Q: The target is a HEAT repeat domain-containing protein from an unclassified Nostoc, with the sequence: MTLSNETALPIAEGAIIALSQTNRIKAIDALVELIGNPQLDDSTRSQAAESLGQIGSGNQKAIAALVELIGNPQLDDYTGWLVAESLGQIDPGNQKAIDALVELIGKPQLDNPTRWQVPESLGKIMLEEQMPSVVTVLKDYLSPETYKNDFKRFDNCYEVIWDCAQNMSYPAFYQAWHQQEKVKDGE

The starting minibinder is: MRRFRRFYRPNPRFLSDEDYEEFERREEERMEEQKEYMDEKFGGDPEKMFYEIEGQVYYRRRRR

A: All structures and binding outcomes here are predictions drawn from modelled interfaces, not measurements.

Q: If binder Met31 goes to Glu and Val57 to Gln, does binding suffer?

A: Yes, predicted binding suffers. Glu31 gains a salt bridge to target Arg115 but loses methionine's contacts with Phe151 and Asp155. Gln57 leaves target Tyr170 and takes over binder Arg60's hydrogen bonds to the backbone of target Ala165 and Met168. Lost nonpolar packing may be the cost, though neither edit is isolated.

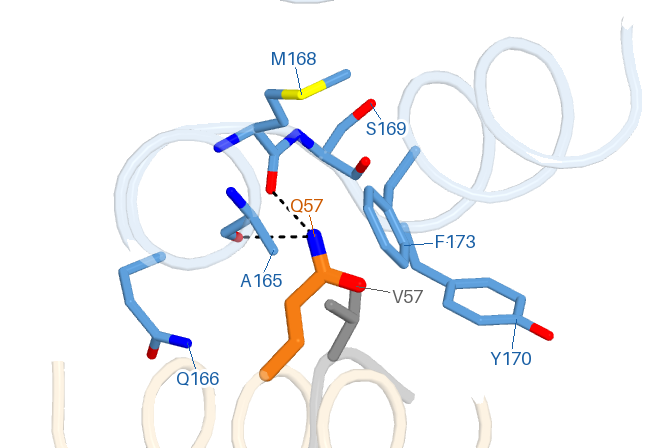
Val57 to Gln, old side chain gray and new orange, with target residues including Ala165, Met168 and Tyr170 in blue. Throughout, dashed lines are the polar contacts of just the one model drawn; a bond that most other predictions lack is treated as absent in the text.

Q: Does a candidate with Arg13 to Gln retain, exceed or fall short of the starting design's binding?

A: It retains it, by prediction. Arginine pairs with target Glu50 and rests against Tyr78, while glutamine only grazes them, so these contacts seem dispensable.

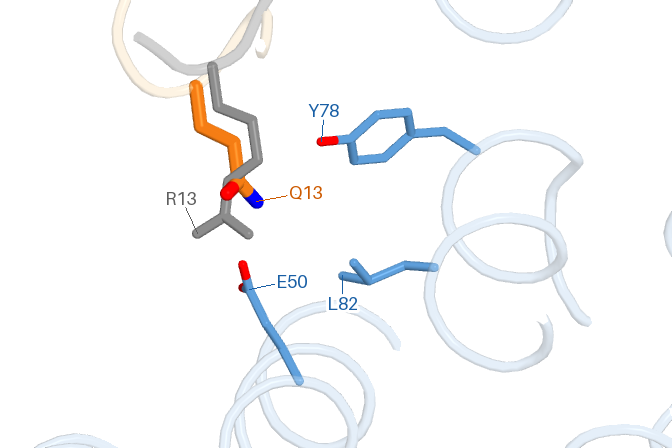
Arg13 to Gln beside target Glu50, Tyr78 and Leu82.

Q: Would Arg13 to Leu bind better or worse?

A: Neither; the prediction is about the same. Leucine keeps the contact with target Tyr78 without the salt bridge, again suggesting that this loop position needs no charge.

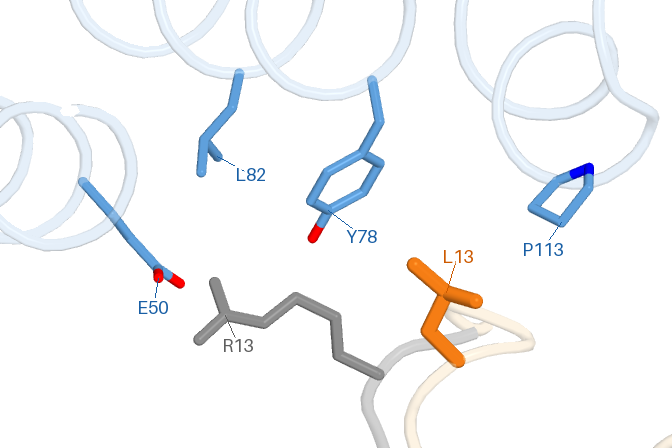
Arg13 to Leu near target Glu50, Tyr78 and Leu82.

Q: Is Gln56 to His, in the binder's second helix, worth making?

A: Not for binding; no change is expected. Both side chains lie against target Trp162, and the histidine ring apparently adds little.

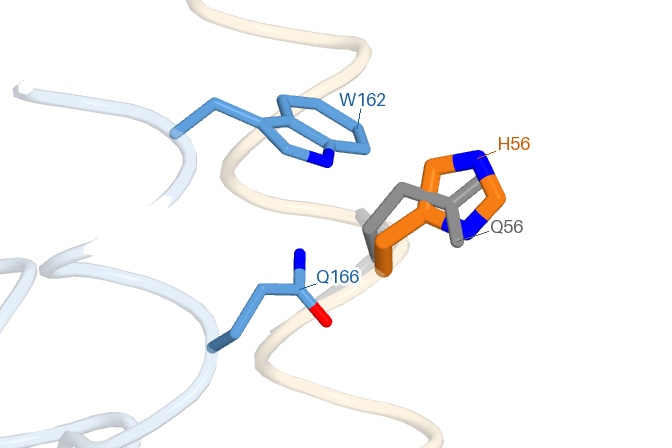
Gln56 to His beside target Trp162 and Gln166.

Q: How do you rate Pro46 to Asp with Ile53 to Thr?

A: Very harmful, most likely. In the second helix, Pro46 nestles against target Leu142, Ser143, Pro144 and Phe154, and Ile53 against Tyr158, Trp162 and Phe173. The edited binder cannot be placed reliably, so its contacts are unknown. Polar replacements plausibly suit these largely nonpolar patches poorly.

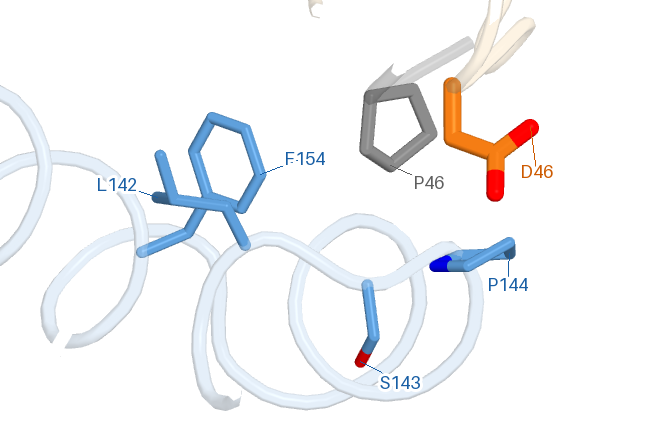
Pro46 to Asp with target Leu142, Ser143, Pro144 and Phe154.

Q: Is binding preserved, improved or reduced after Lys35 to Met and Asp39 to Tyr?

A: Reduced, in the prediction. Both sit in the first helix, facing target Tyr147. Met35 trades packing against that residue for a backbone hydrogen bond, while Tyr39 trades a side-chain hydrogen bond for packing. The binder also shifts, and either edit could be responsible.

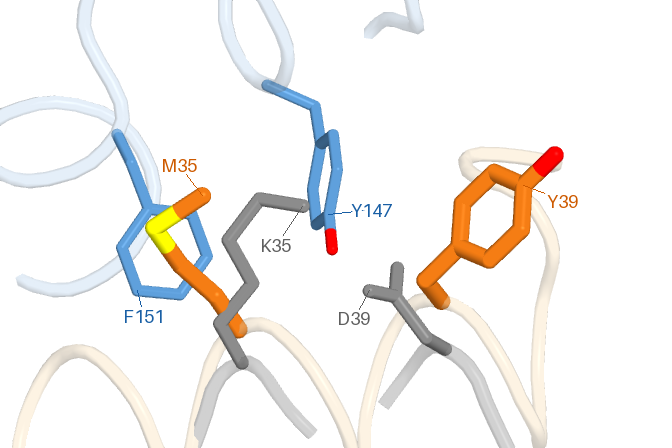
Lys35 to Met and Asp39 to Tyr beside target Tyr147 and Phe151.

Q: If Arg6 goes to Lys, does binding suffer?

A: No, it is predicted to hold steady. Arginine forms a salt bridge with target Glu159, whereas lysine finds no lasting partner. That bridge appears to matter little in this design.

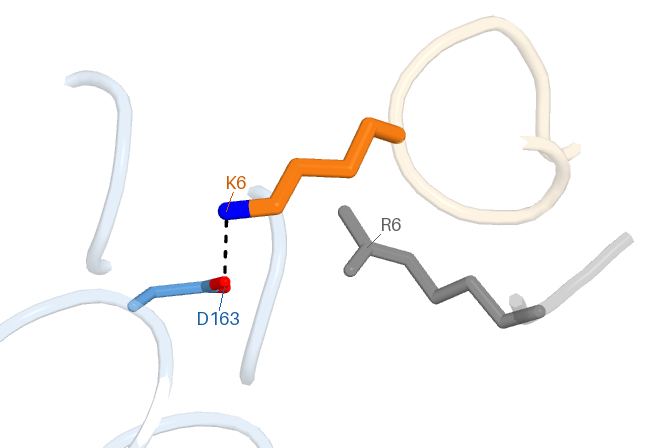
Arg6 to Lys near target Asp163, with the old binder overlaid on the new pose.

Q: Does Glu24 to Gln retain, exceed or fall short of the binding of the best design so far?

A: It retains it, as modelled. Glutamine keeps the hydrogen bond to target Asn112 but loses contact with Trp116. Neither that contact nor the charge looks essential.

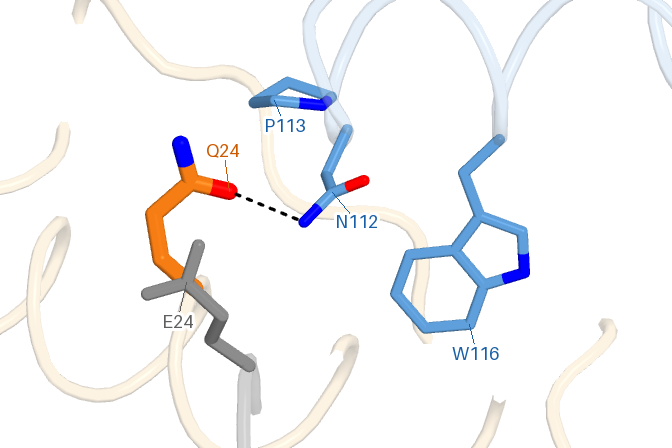
Glu24 to Gln near target Asn112, Pro113 and Trp116.

Q: Would Lys35 to Met alone bind better or worse?

A: Worse, by prediction. Lysine lies against both target Tyr147 and Phe151, and methionine keeps only Phe151. A long chain with a positive tip may suit these aromatic rings better. This edit could also account for the loss when paired with Asp39 to Tyr.

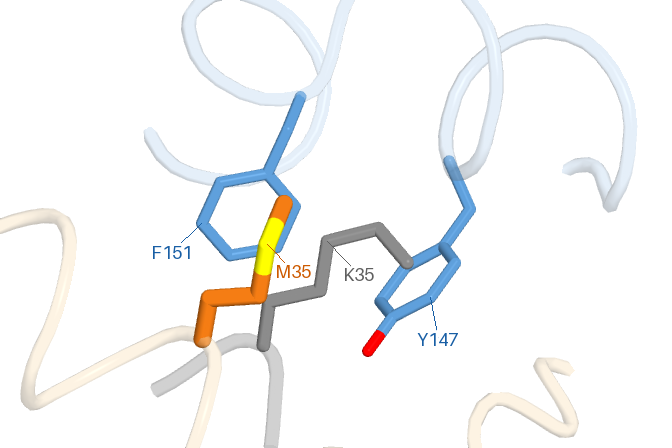
Lys35 to Met beside target Tyr147 and Phe151.

Q: I'm thinking about Phe50 to Val with Arg60 to Gly. Worth it?

A: Probably not; binding is predicted to fall. Binder Phe50 reaches target Phe173 and Trp177, but the smaller valine reaches only Trp177. Glycine gives up arginine's hydrogen bonds to the target backbone at Ala165 and Met168. Either loss could matter.

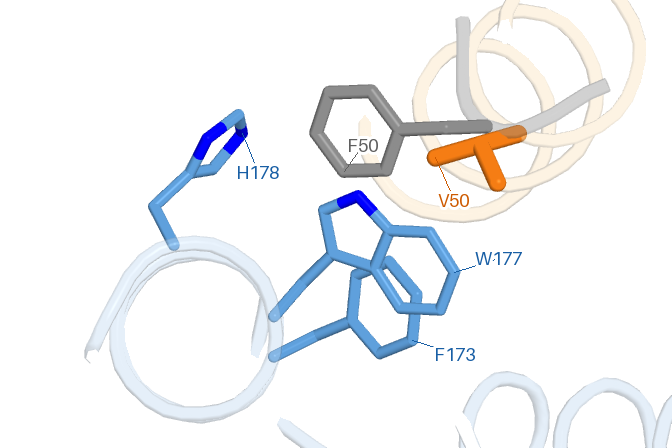
Phe50 to Val near target Phe173, Trp177 and His178.

Q: How do you rate Asp39 to Val with Gln56 to Asn?

A: Most likely harmful, with a large predicted drop. Val39 still touches target Tyr147 but cannot make aspartate's side-chain hydrogen bond. Asn56 stays against target Trp162 and adds a hydrogen bond to Gln166. Binder Met38 and Pro46 lose some packing too, but the contacts do not clearly explain so large a drop.

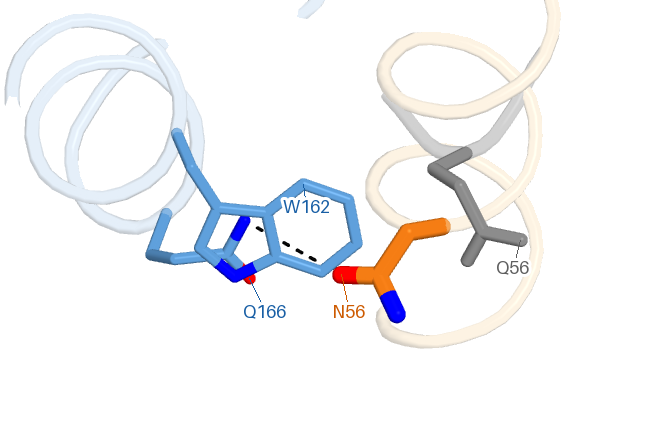
Gln56 to Asn beside target Trp162 and Gln166.

Q: Is binding preserved, improved or reduced following Pro46 to Tyr?

A: Greatly reduced, as computed. Tyrosine keeps proline's contacts with target Leu142, Ser143 and Pro144 but misses Phe154, and binder Phe50 loses target Phe173. Together with the Asp46 candidate, this suggests that proline's compact, rigid ring helps seat the second helix.

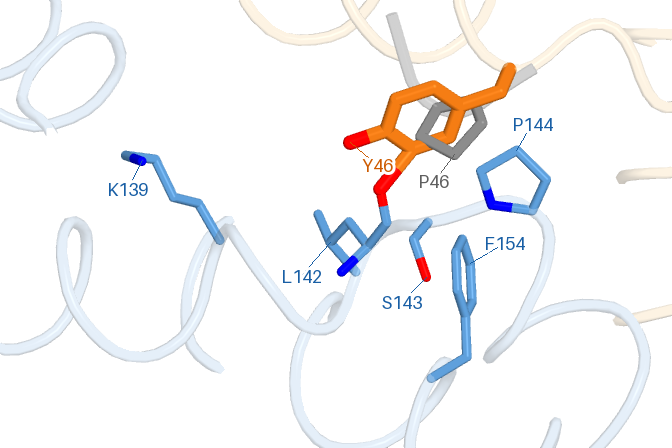
Pro46 to Tyr near target Leu142, Pro144 and Phe154.

Q: If Pro12 goes to Ile, does binding suffer?

A: No, predicted binding actually improves, and this candidate replaces the start as the best design so far. Isoleucine touches target Pro113 and Gln117 just as proline does, so its own contacts do not explain the gain. The loop may settle differently, since binder Phe7 now meets target Glu159 and binder Arg13 meets target Leu82.

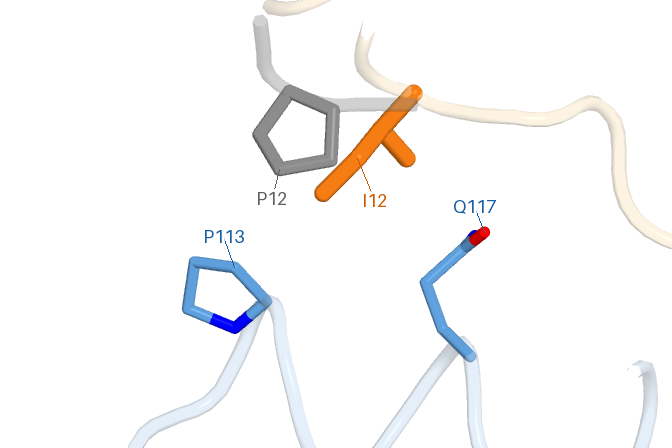
Pro12 to Ile beside target Pro113 and Gln117.

Q: Does adding Glu27 to Tyr and Glu54 to Gln retain, exceed or fall short of that design's binding?

A: It exceeds it in the prediction, so both are carried forward with Ile12. Tyr27 keeps the contact with target Trp116 and extends to Lys152. Gln54 touches and hydrogen-bonds to target Tyr170, as glutamate does. The binder shifts, and its Arg6 gains a salt bridge to target Asp163. Broader packing or less negative charge near an acidic surface may help, but neither edit can be credited alone.

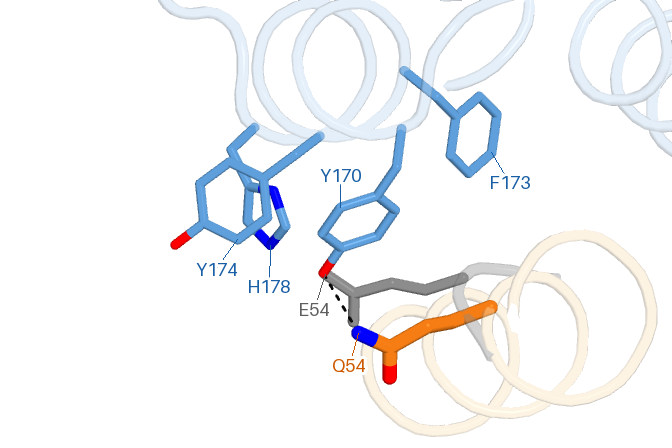
Glu54 to Gln near target Tyr170, Phe173, Tyr174 and His178.

Q: Would Arg9 to Tyr with Tyr20 to Phe bind better or worse than the best design so far?

A: Worse, as modelled. Tyr9 stays against target Trp116 and Glu120 but loses arginine's salt bridge to Glu159, hydrogen bond to Asn156 and contact with Pro119. Phe20 keeps target Trp116 and adds Pro113, making position 9 the likelier cause.

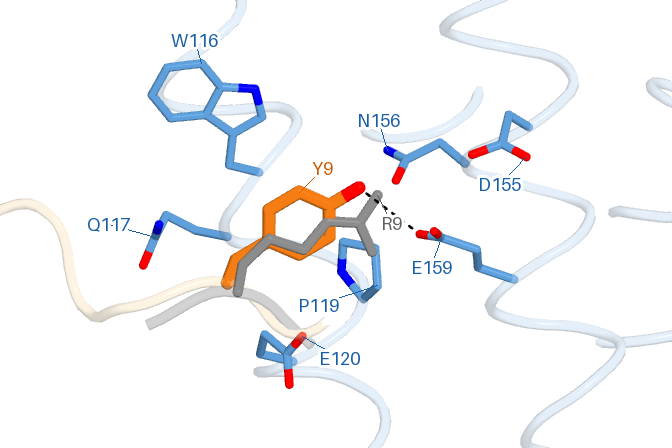
Arg9 to Tyr among target Trp116, Glu120, Asn156 and Glu159.

Q: Is Arg6 to Ser with Asp39 to Glu worth making?

A: Probably not; weaker binding is expected. Arg6 now forms salt bridges with target Glu120, Glu159 and Asp163, while serine holds no stable contact and the binder shifts. Glu39 preserves the hydrogen bonding to target Tyr147. Arg6 may matter more here than in the starting design, which tolerates lysine, though Glu39 could contribute.

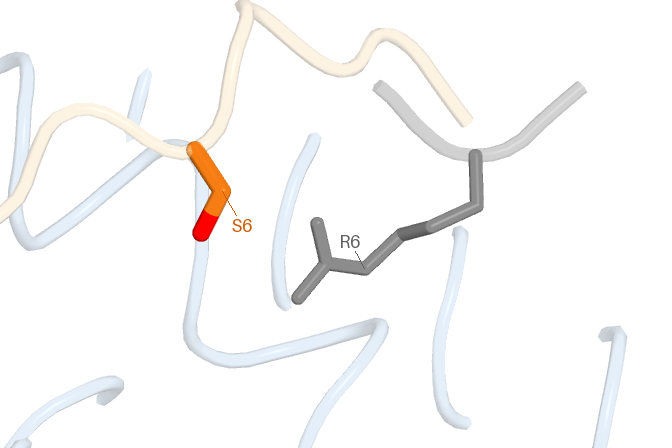
Arg6 to Ser, with the old binder overlaid on the new pose.

Q: How do you rate Arg9 to Tyr by itself?

A: Harmful, according to the prediction. Tyrosine again touches target Trp116 and Glu120 without arginine's links to Asn156 and Glu159. The loss needs no edit at position 20, which suggests that this acidic patch prefers a positive side chain.

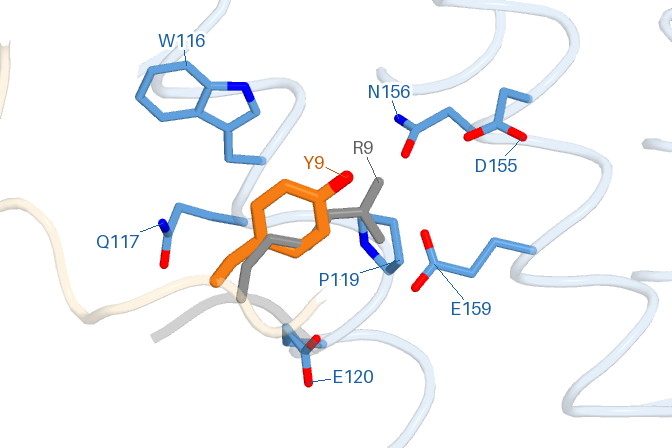
Arg9 to Tyr near target Trp116, Pro119, Asn156 and Glu159.

Q: Which design comes out best overall?

A: The one combining Pro12 to Ile, Glu27 to Tyr and Glu54 to Gln. It is predicted to bind far better than the start, with a confidently modelled interface. Its sequence is: MRRFRRFYRPNIRFLSDEDYEEFERRYEERMEEQKEYMDEKFGGDPEKMFYEIQGQVYYRRRRR

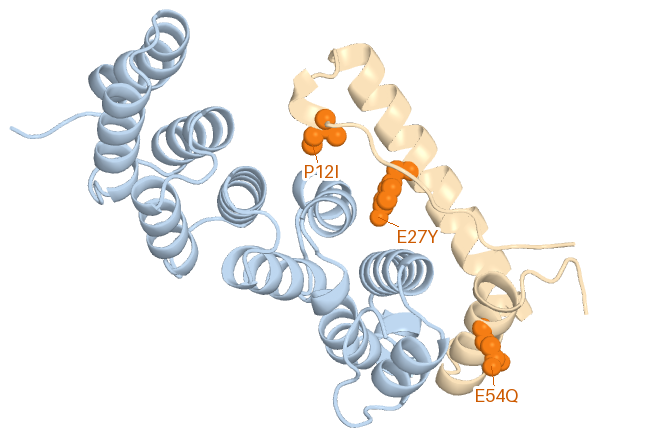
The final complex, target pale blue and binder pale orange, with side chains that differ from the start as orange spheres.

Q: What does this target want from a binder?

A: In the binder's opening loop, the predictions favor Ile12, with arginine at 9 and probably 6 facing the target's acidic Glu120, Glu159 and Asp163. In the first helix they favor Lys35 against target Tyr147 and Phe151. Tyr27 and the second helix's Gln54 are supported as a pair.

They also favor keeping Pro46, and nonpolar side chains at binder positions 31, 50, 53 and 57 along the target's aromatic-rich helices, though the evidence for those four comes from paired edits. The same caution applies to keeping Asp39. Positions 13, 24 and 56 tolerate the single edits tried, without gain.

The predictions argue against tyrosine at 9 or 46, methionine at 35, and making the nonpolar face smaller or more polar, even where a new hydrogen bond or salt bridge appears.